# Substitutions in a nanobody against a Bet v I/Major latex protein domain

The target was a Bet v I/Major latex protein domain-containing protein from Mesangiospermae.

Target sequence: MNLKHNLSFLLYIQVIFISTFSPKHTLCSNPLYTFFPFIKIKDLTMGKLEVEVETKSSPDKLWGTIKETPTLFPKIFPDRYKSVEVLEGDGASVGSVLLMKYHETTPGVTFSKERIDEADNANKSLAYTVIEGEILALYPTFNAKLQVVPKGDGSLVKWSLEYEKASEEVPEPTFIKEFATQTFTGLDAHIQKA

Starting nanobody, numbered sequentially along the chain: QVQLVETGGGSVQAGDSLTLSCAASERKISYYRMGWYRQVPGKEREPVAALRGAGSSANYADSVEGRFTISRDNAKNTMYLRMSSLKPEDTAVYYCAAGWLFSPSDEYEYWGQGTQVTVSS

Predicted starting complex, target first:
């Protein structure tokens, strides 16, 4: 049972349940009241975003290009990255740390450090966490995952972000969906041109 | 919500320098994109300077480039506009502005009350 993946649904049920009880009489003896205040407050700062990108490139070609991030991304996206440096590891395996230095035209960020948390070549999946950078001022937890799966003659990239907002007023990081879409579309175009 | 207060305006002569401050409260300025605008009565508010990223680079209007410097100090929660070689054409009410760092809109959501700068010939 993946109750963790349905957290927003559980929050929705808790809000409805509370609205249907008279608060003043159910507050004193109902175990759900004790549970509700803590879950509601914390869950409003947590979120998940997902995007799927269809590409023409085969899963093997696309996955291979993703693993070449330090050498390829500044070349494919010269208006986005000044450099991508490997600070630890080989840049593709678990424990690798990458330093992304962004071009001056990129609003809001100058760098990020990203750690690879999971890497599965057989399933073509990768998980990574931003461990340093301006983005953490707004999103102190910023964890991404991707998987490349076959679709038709090409691939489908399933990308997701789990995040924590610094406070409830911080907007959802919806900009990242277009950023991710542009990334995988750009990788696909690069592969197709070669 | 972030509260922005401009100080440092006043009357000066052409060629003088002036530094404006934008003190922020209630929220850290590291959460925001920030910039300076100015307005002459009867005209639309116009951009003067804007910080890119976390304050490492900036854009300037053509009319002020080379004369004005925008900066921020996150520890003091304050943004600055150092204005040098002032001209009578720089006379305006100056506003600081802030918008969420990763907002999809280029528009700024939060504005100060403004501070008057007057430059005499």
């Amino acid at each position: 049972m993946n109750l963790k993946h349905n957290l927003s649904f559980l929050l929705y049920i808790q809000v409805i349940f509370i609205s249907t009880f008279s608060p003043k009489h159910t507050l004193c003896s109902n175990p759900l009241y004790t549970f509700f205040p803590f879950i509601k407050i914390k869950d409003l700062t947590m979120g998940k975003l997902e995007v799927e990108v269809e590409t023409k490139s085969s899963p093997d070609k696309l996955w291979g290009t993703i693993k070449e991030t330090p050498t390829l991304f500044p070349k494919i996206f010269p208006d986005r990255y000044k450099s991508v440096e490997v600070l630890e590891g080989d840049g593709a395996s678990v424990g690798s740390v990458l330093l992304m230095k962004y071009h001056e035209t990129t609003p809001g960020v100058t760098f990020s450090k990203e750690r690879i948390d999971e890497a599965d070549n057989a399933n073509k999946s990768l998980a990574y966490t931003v461990i340093e950078g301006e983005i953490l001022a707004l999103y102190p937890t910023f964890n991404a995952k991707l998987q490349v799966v076959p679709k038709g003659d090409g691939s489908l990239v399933k990308w997701s972000l789990e995040y924590e907002k610094a406070s409830e007023e911080v907007p959802e990081p919806t900009f990242i969906k277009e950023f991710a879409t542009q990334t995988f579309t750009g990788l696909d175009a690069h592969i197709q041109k070669a | 919500q972030v509260q922005l207060v401009e100080t440092g305006g006043g009357s000066v002569q052409a060629g003088d320098s002036l530094t404006l401050s934008c003190a922020a409260s209630e929220r850290k300025i590291s959460y925001y994109r920030m910039g300076w605008y100015r307005q002459v009565p009867g005209k639309e508010r116009e951009p003067v300077a804007a910080l890119r990223g976390a304050g490492s680079s900036a854009n300037y209007a053509d009319s002020v480039e080379g004369r004005f410097t925008i900066s921020r100090d996150n520890a003091k929660n304050t943004m600055y506009l150092r204005m040098s070689s002032l001209k009578p054409e720089d006379t305006a009410v100056y506003y600081c502005a802030a918008g969420w760092l990763f907002s999809p809109s280029d528009e700024y959501e939060y504005w100060g009350q403004g501070t008057q700068v007057t430059v005499s010939s």

All structures and outcomes here were computed predictions, and none was measured in an experiment.

## 1. Y31R

Y31R was predicted to be strongly unfavorable against this target. In the starting nanobody, Tyr31 of CDR1 rested against Ala137 and Leu138 in a target helix. With arginine there, the complex could not be modelled reliably. A flexible, charged side chain was probably a poor replacement for a ring on this nonpolar patch.

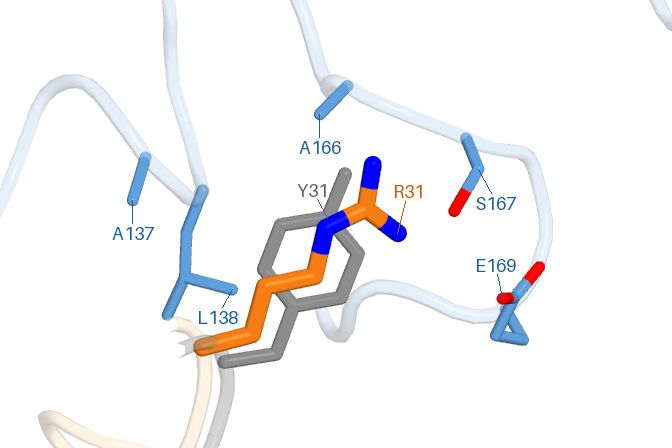
Y31R, with the old side chain in gray, the new one in orange, and target Ala137, Leu138, Ala166, Ser167 and Glu169 in blue. Only one of the repeated predictions is pictured each time, with dashes for its possible hydrogen bonds; some don't hold up in repeat predictions, and the text doesn't count them.

## 2. Y31W

The computed effect of Y31W was favorable for binding. Where tyrosine had met only target Ala137 and Leu138, tryptophan hydrogen-bonded to the Ala137 backbone, stayed against Leu138, and reached Ala166, Ser167, Glu169 and Val170 in a target loop. The larger ring system seems to have helped by bridging helix and loop.

The nanobody also shifted: its Ala54 backbone gained a hydrogen bond to target Glu134, while its Phe102 left target Gly108. This variant became the parent sequence.

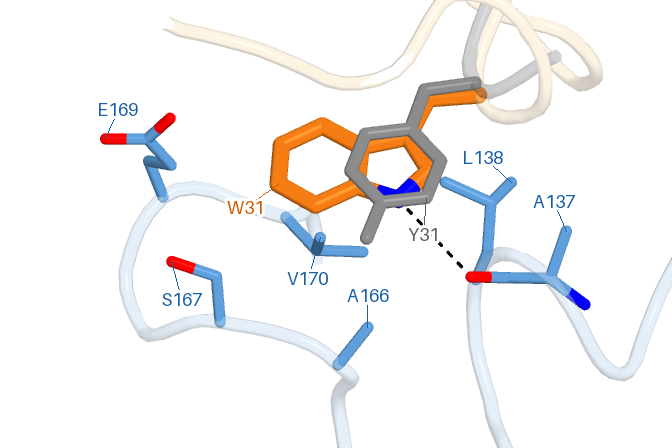
Y31W beside target Ala137, Leu138, Ala166, Ser167, Glu169 and Val170.

## 3. F102P

For F102P, predicted binding was lower than for the parent sequence. Phe102 in CDR3 had sat among the target's hydrophobic Val109, Ile135, Leu138, Tyr139 and Phe175, and proline kept only Ile135, Leu138 and Phe175. The hydrogen bonds from nanobody Trp31 and Ala54 also disappeared, suggesting that proline's backbone constraint disturbed the fit beyond its own site.

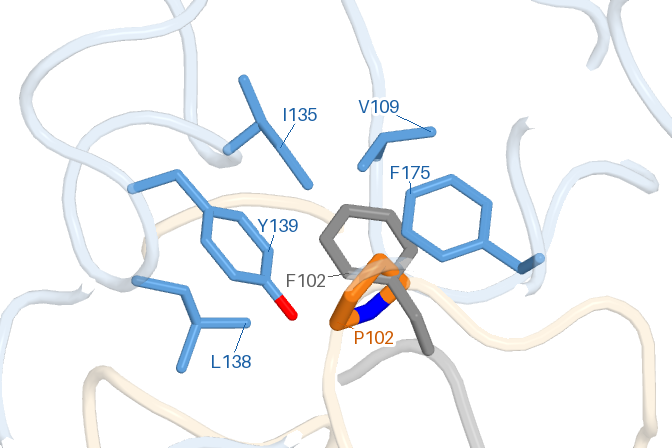
F102P among target Val109, Ile135, Leu138, Tyr139 and Phe175.

## 4. W31F

With the parent sequence as the baseline, W31F sharply lowered predicted affinity. No dependable binding mode emerged, so there were no new contacts to inspect. Phenylalanine lacks the indole NH that can bond to the backbone of target Ala137, and has less reach toward the loop around Val170. Aromatic character alone was apparently insufficient.

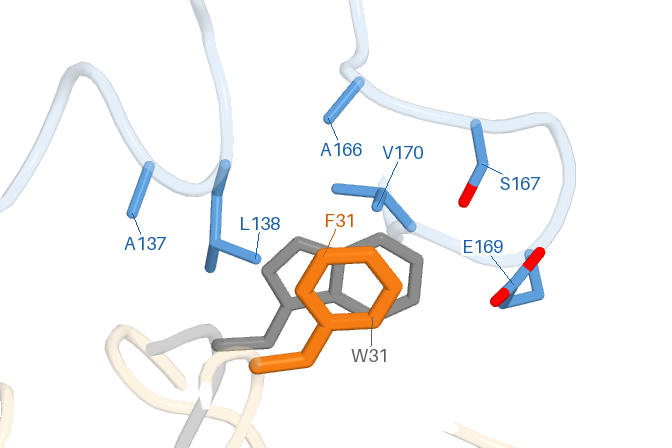
W31F with target Ala137, Leu138, Ala166, Ser167, Glu169 and Val170.

## 5. A54Y

I read A54Y as a loss for predicted binding. In CDR2, Ala54 had hydrogen-bonded through its backbone to target Glu134. Tyrosine instead lay against target Phe111, Gly133, Glu134 and Ala137, and bonded to the Gly133 backbone. These broader contacts did not explain the loss, although crowding a ring against a charged glutamate may carry a cost.

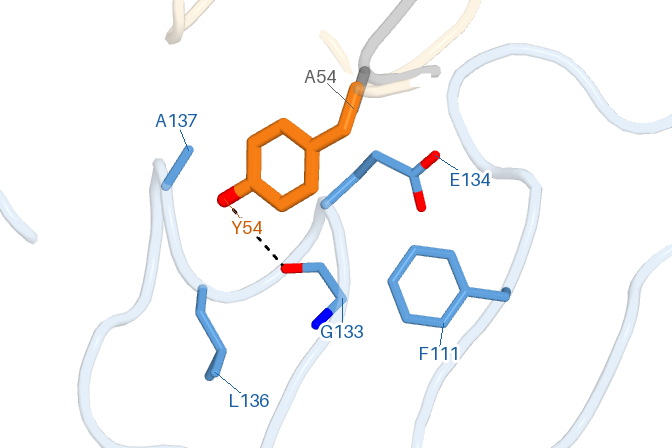
A54Y near target Phe111, Gly133, Glu134, Leu136 and Ala137.

## 6. S57T

S57T had essentially no effect on modelled binding to the target. Neither serine nor threonine made a persistent contact from this CDR2 position, which fits a conservative change outside the interface. Nanobody Phe102 regained its contact with target Gly108 without evident benefit, and the substitution was not retained.

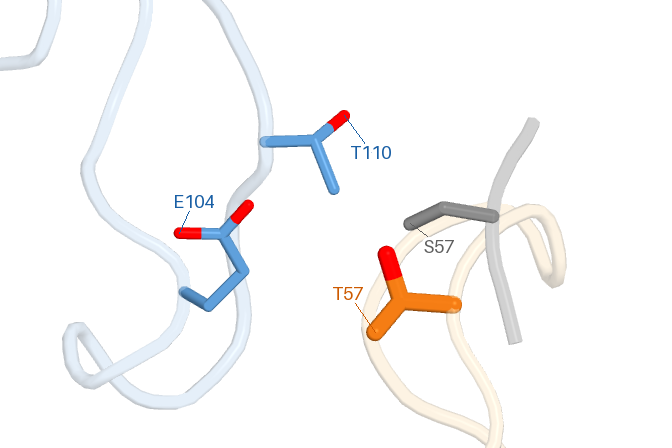
S57T with target Glu104 and Thr110.

## 7. W31L/R52Y

The predicted effect of W31L/R52Y was highly unfavorable for binding. In the parent sequence, Trp31 spanned the target's helix and loop, while Arg52 of CDR2 hydrogen-bonded to the backbone of target His103 and leaned on Glu104 and Thr110. The variant could not be placed on the target with confidence. Both substitutions removed a well-engaged side chain, and their shares of the loss could not be separated.

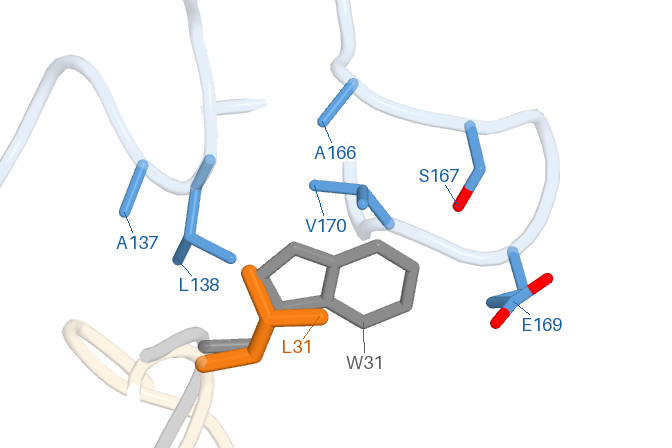
W31L beside target Ala137, Leu138, Ala166, Ser167, Glu169 and Val170.

## 8. G53F

For G53F, computed binding to the target was lower. Gly53 in CDR2 had only grazed target Gly108, Thr110 and Glu134. Phenylalanine settled against target Pro107 and Gly108, and the nanobody moved. Its Phe102 picked up target Gly108, but its Arg52 came off target Glu104 and its Ala54 lost the hydrogen bond to Glu134. Making room for the ring probably cost more than the new packing returned.

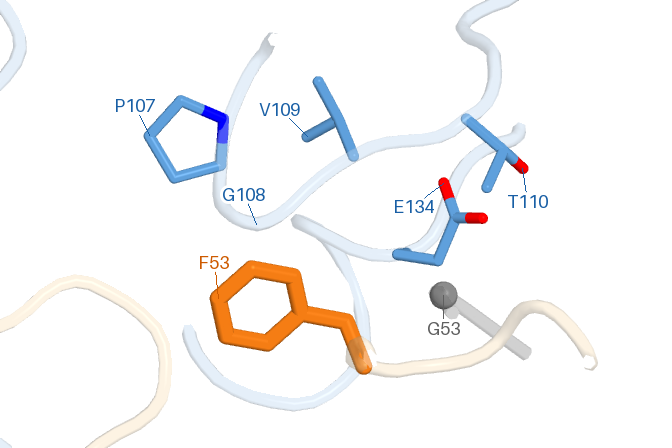
G53F with target Pro107, Gly108, Val109, Thr110 and Glu134.

## 9. G53F/F102L

Relative to the parent sequence, G53F/F102L greatly reduced predicted affinity. The pair put bulk where Gly53 had skimmed the target and removed the ring that Phe102 set among target Ile135, Leu138 and Phe175. No trustworthy complex resulted. G53F alone had been less damaging, so leucine appeared to add to the harm in this background, but F102L was not tested by itself.

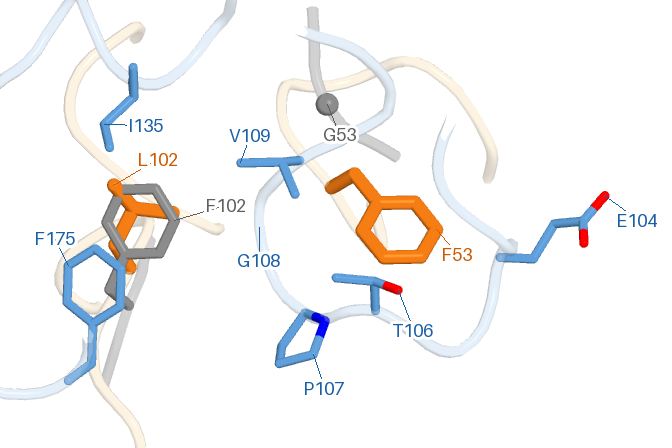
G53F/F102L with target Glu104, Thr106, Pro107, Gly108, Val109, Ile135 and Phe175.

## 10. R52Y/F102Y

To my eye, R52Y/F102Y was a loss for modelled binding. Tyr52 made no lasting contact, giving up arginine's hold on target His103, Glu104 and Thr110. Tyr102 kept most of phenylalanine's hydrophobic partners and added packing and a backbone hydrogen bond at target Gly108, but lost Tyr139.

As the nanobody repositioned, its Ala54 lost the bond to target Glu134 and its Leu101 left target Leu138. Either substitution could have been responsible. The parent sequence still carried only Y31W.

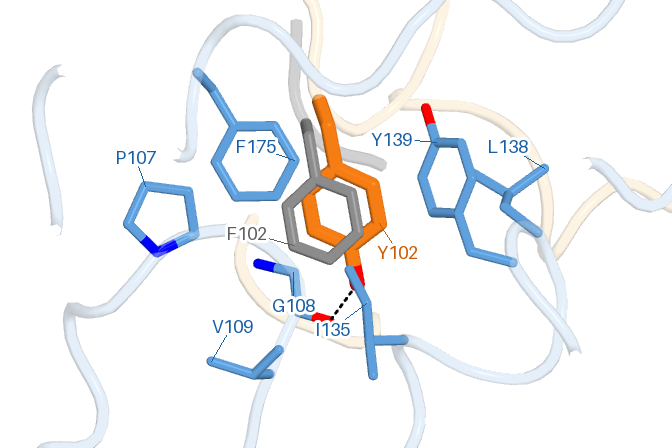
F102Y among target Pro107, Gly108, Val109, Ile135, Leu138, Tyr139 and Phe175.

## 11. F102I

F102I was predicted to be favorable against the target. Isoleucine retained target Ile135, Leu138 and Phe175 but gave up Val109 and Tyr139, and the hydrogen bond from nanobody Ala54 to target Glu134 disappeared.

The contacts alone did not explain the gain, especially as proline had touched the same residues and done worse. A branched aliphatic side chain may have fitted the patch more comfortably than a ring, without proline's restriction of the backbone. F102I joined Y31W in the parent sequence.

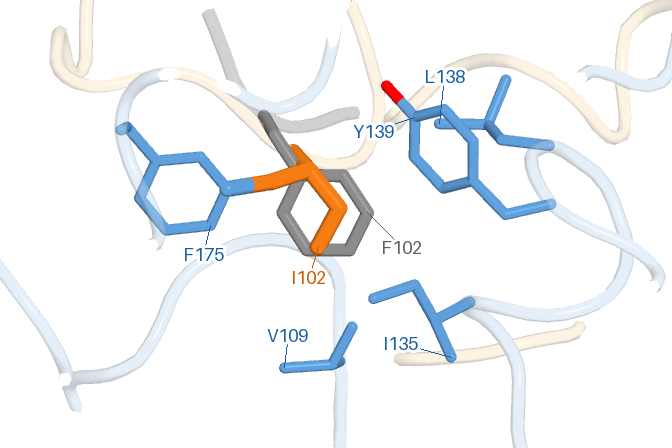
F102I among target Val109, Ile135, Leu138, Tyr139 and Phe175.

## 12. G53Q

The modelled effect of G53Q was very unfavorable for binding. Like glycine, glutamine only brushed target Gly108 and Glu134, yet the nanobody changed position. Its Ala54 came against target Glu134, while its Arg33 lost target Pro107 and its Arg52 lost target Thr110. Together with G53F, this suggested little room for a large side chain here, whether polar or nonpolar.

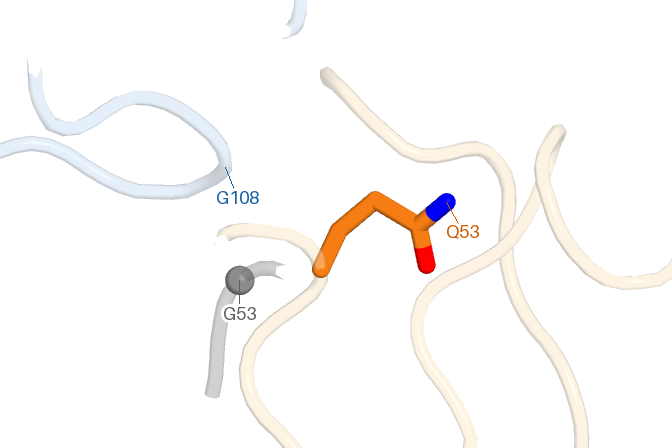
G53Q near target Gly108, with the previous nanobody superimposed on the new pose.

## 13. S56G

For S56G, predicted binding held steady. This CDR2 position had no consistent contact with the target as either serine or glycine, so the hydroxyl appeared dispensable. The parent sequence kept Ser56.

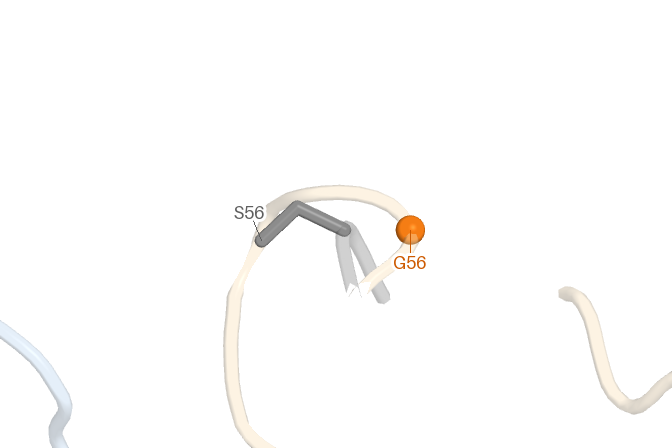
S56G, with no target residue close enough to be drawn.

## 14. A54G

Compared with the parent sequence, A54G left expected affinity at about baseline. Ala54 by now made only glancing contact with target Glu134, and glycine was similarly marginal against Gly108 and Glu134. The methyl group seemed to contribute little, and this variant was not adopted.

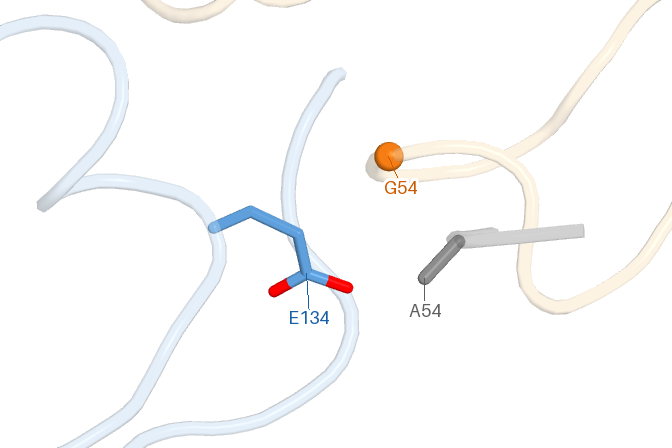
A54G beside target Glu134.

## 15. W100I

I saw W100I as a large loss for predicted binding. Trp100 in CDR3 had covered Leu138 on the target helix along with Val170 and Pro171 in the neighboring loop. With isoleucine, the nanobody had no well-defined placement. Although still hydrophobic, the smaller side chain probably could not span the surface that the flat indole had covered.

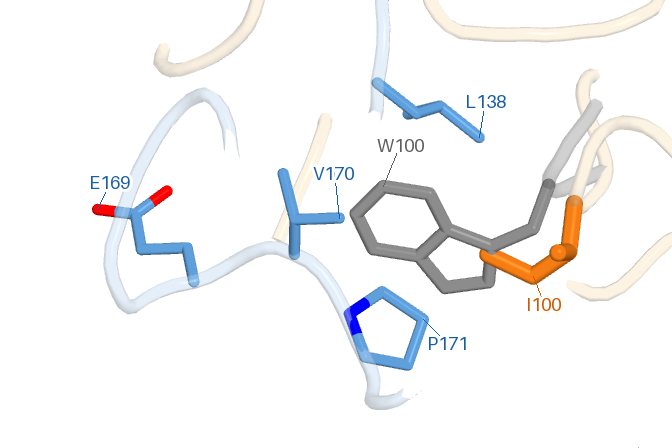
W100I, with the variant superimposed on the earlier design's pose, beside target Leu138, Glu169, Val170 and Pro171.

## 16. A54G/G99A

A54G/G99A came out as favorable for computed binding to the target. Nanobody position 54 merely skimmed target Glu134 before and after, and position 99 in CDR3 made no stable contact as either residue, so the contacts offered no explanation.

Because A54G alone had been neutral in the same parent sequence, the gain pointed to G99A, by itself or together with Gly54. Alanine might have stiffened the backbone just ahead of the binding residues of CDR3. Both substitutions were carried forward.

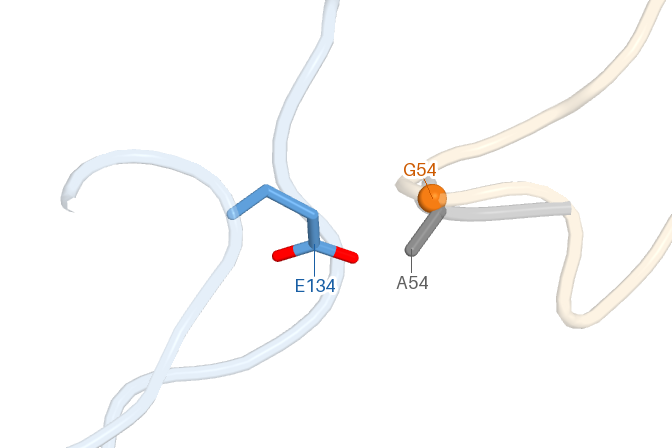
A54G beside target Glu134, with the previous nanobody superimposed on the new pose.

## 17. L101G

The predicted effect of L101G was severely unfavorable for binding. Leu101 in CDR3 had nestled between the target loop at Gly108 and Val109 and the helix at Glu134 and Leu138. Glycine made only faint contact with target Pro107, Gly108 and Leu138. Removing the side chain likely left a gap in the interface and may also have loosened CDR3.

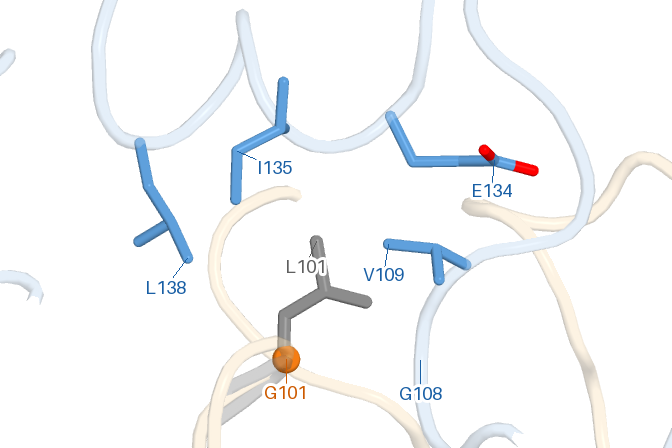
L101G among target Gly108, Val109, Glu134, Ile135 and Leu138.

## 18. R27M

For R27M, expected binding to the target was lower. Arg27 in CDR1 had formed a salt bridge with target Glu169, whereas uncharged methionine found no regular partner. Elsewhere, nanobody Trp31 gained contact with Glu169, and nanobody Arg52 gained hydrogen bonds to target Thr106 and the Glu104 backbone, while Leu101 lost target Val109. The additions apparently did not make up for the lost charge pair and packing, and Arg27 stayed.

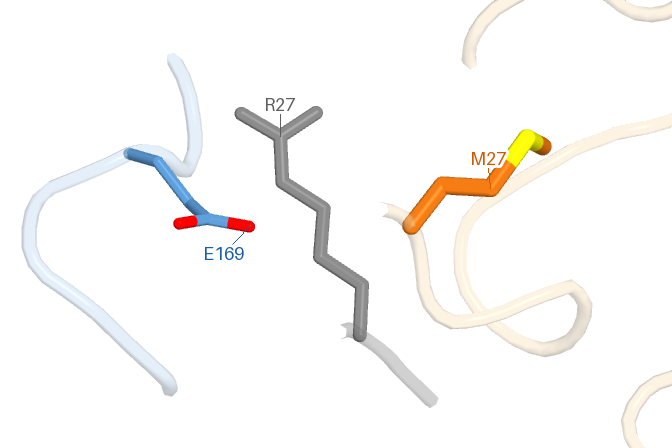
R27M beside target Glu169.

## The final design and what the target favors

The best design was Y31W/A54G/G99A/F102I, from variant 16. Its interface was modelled with confidence, and it was predicted to bind far better than the starting nanobody.

Final sequence: QVQLVETGGGSVQAGDSLTLSCAASERKISWYRMGWYRQVPGKEREPVAALRGGGSSANYADSVEGRFTISRDNAKNTMYLRMSSLKPEDTAVYYCAAAWLISPSDEYEYWGQGTQVTVSS

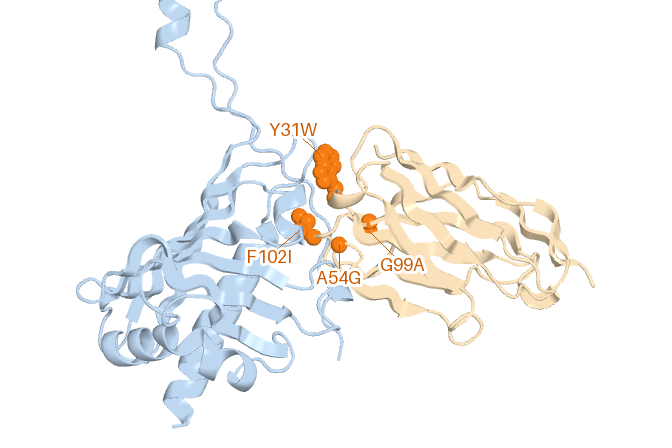
The whole final complex, with the target in pale blue, the nanobody in pale orange, and the side chains that differ from the start as orange spheres.

The predictions favored a hydrophobic cluster around target Leu138, which nanobody Trp31, Trp100, Leu101 and Ile102 all touched in the final model. Tryptophan was the best residue tried at 31, where it combined reach with a hydrogen bond to the target's Ala137 backbone. Position 100 preferred its broad ring over target Val170 and Pro171, and 101 a leucine between loop and helix. At 102, isoleucine did best, ending against target Leu138, Tyr139 and Phe175.

Around this cluster, the predictions favored keeping the nanobody's arginines: Arg27 paired with target Glu169, Arg52 bonded to the His103 backbone, and Arg33 lay against Pro107 and Gly108. The evidence was clearest for Arg27, since Arg52 was changed only alongside other residues and Arg33 never. Small residues suited the supporting positions, with glycine at 53 and with Gly54 and Ala99 together, while modest changes at 56 and 57 made little difference.

The predictions argued against large side chains at 53 or 54, proline at 102, removing the charge at 27, and shrinking the residues at 31, 100 or 101.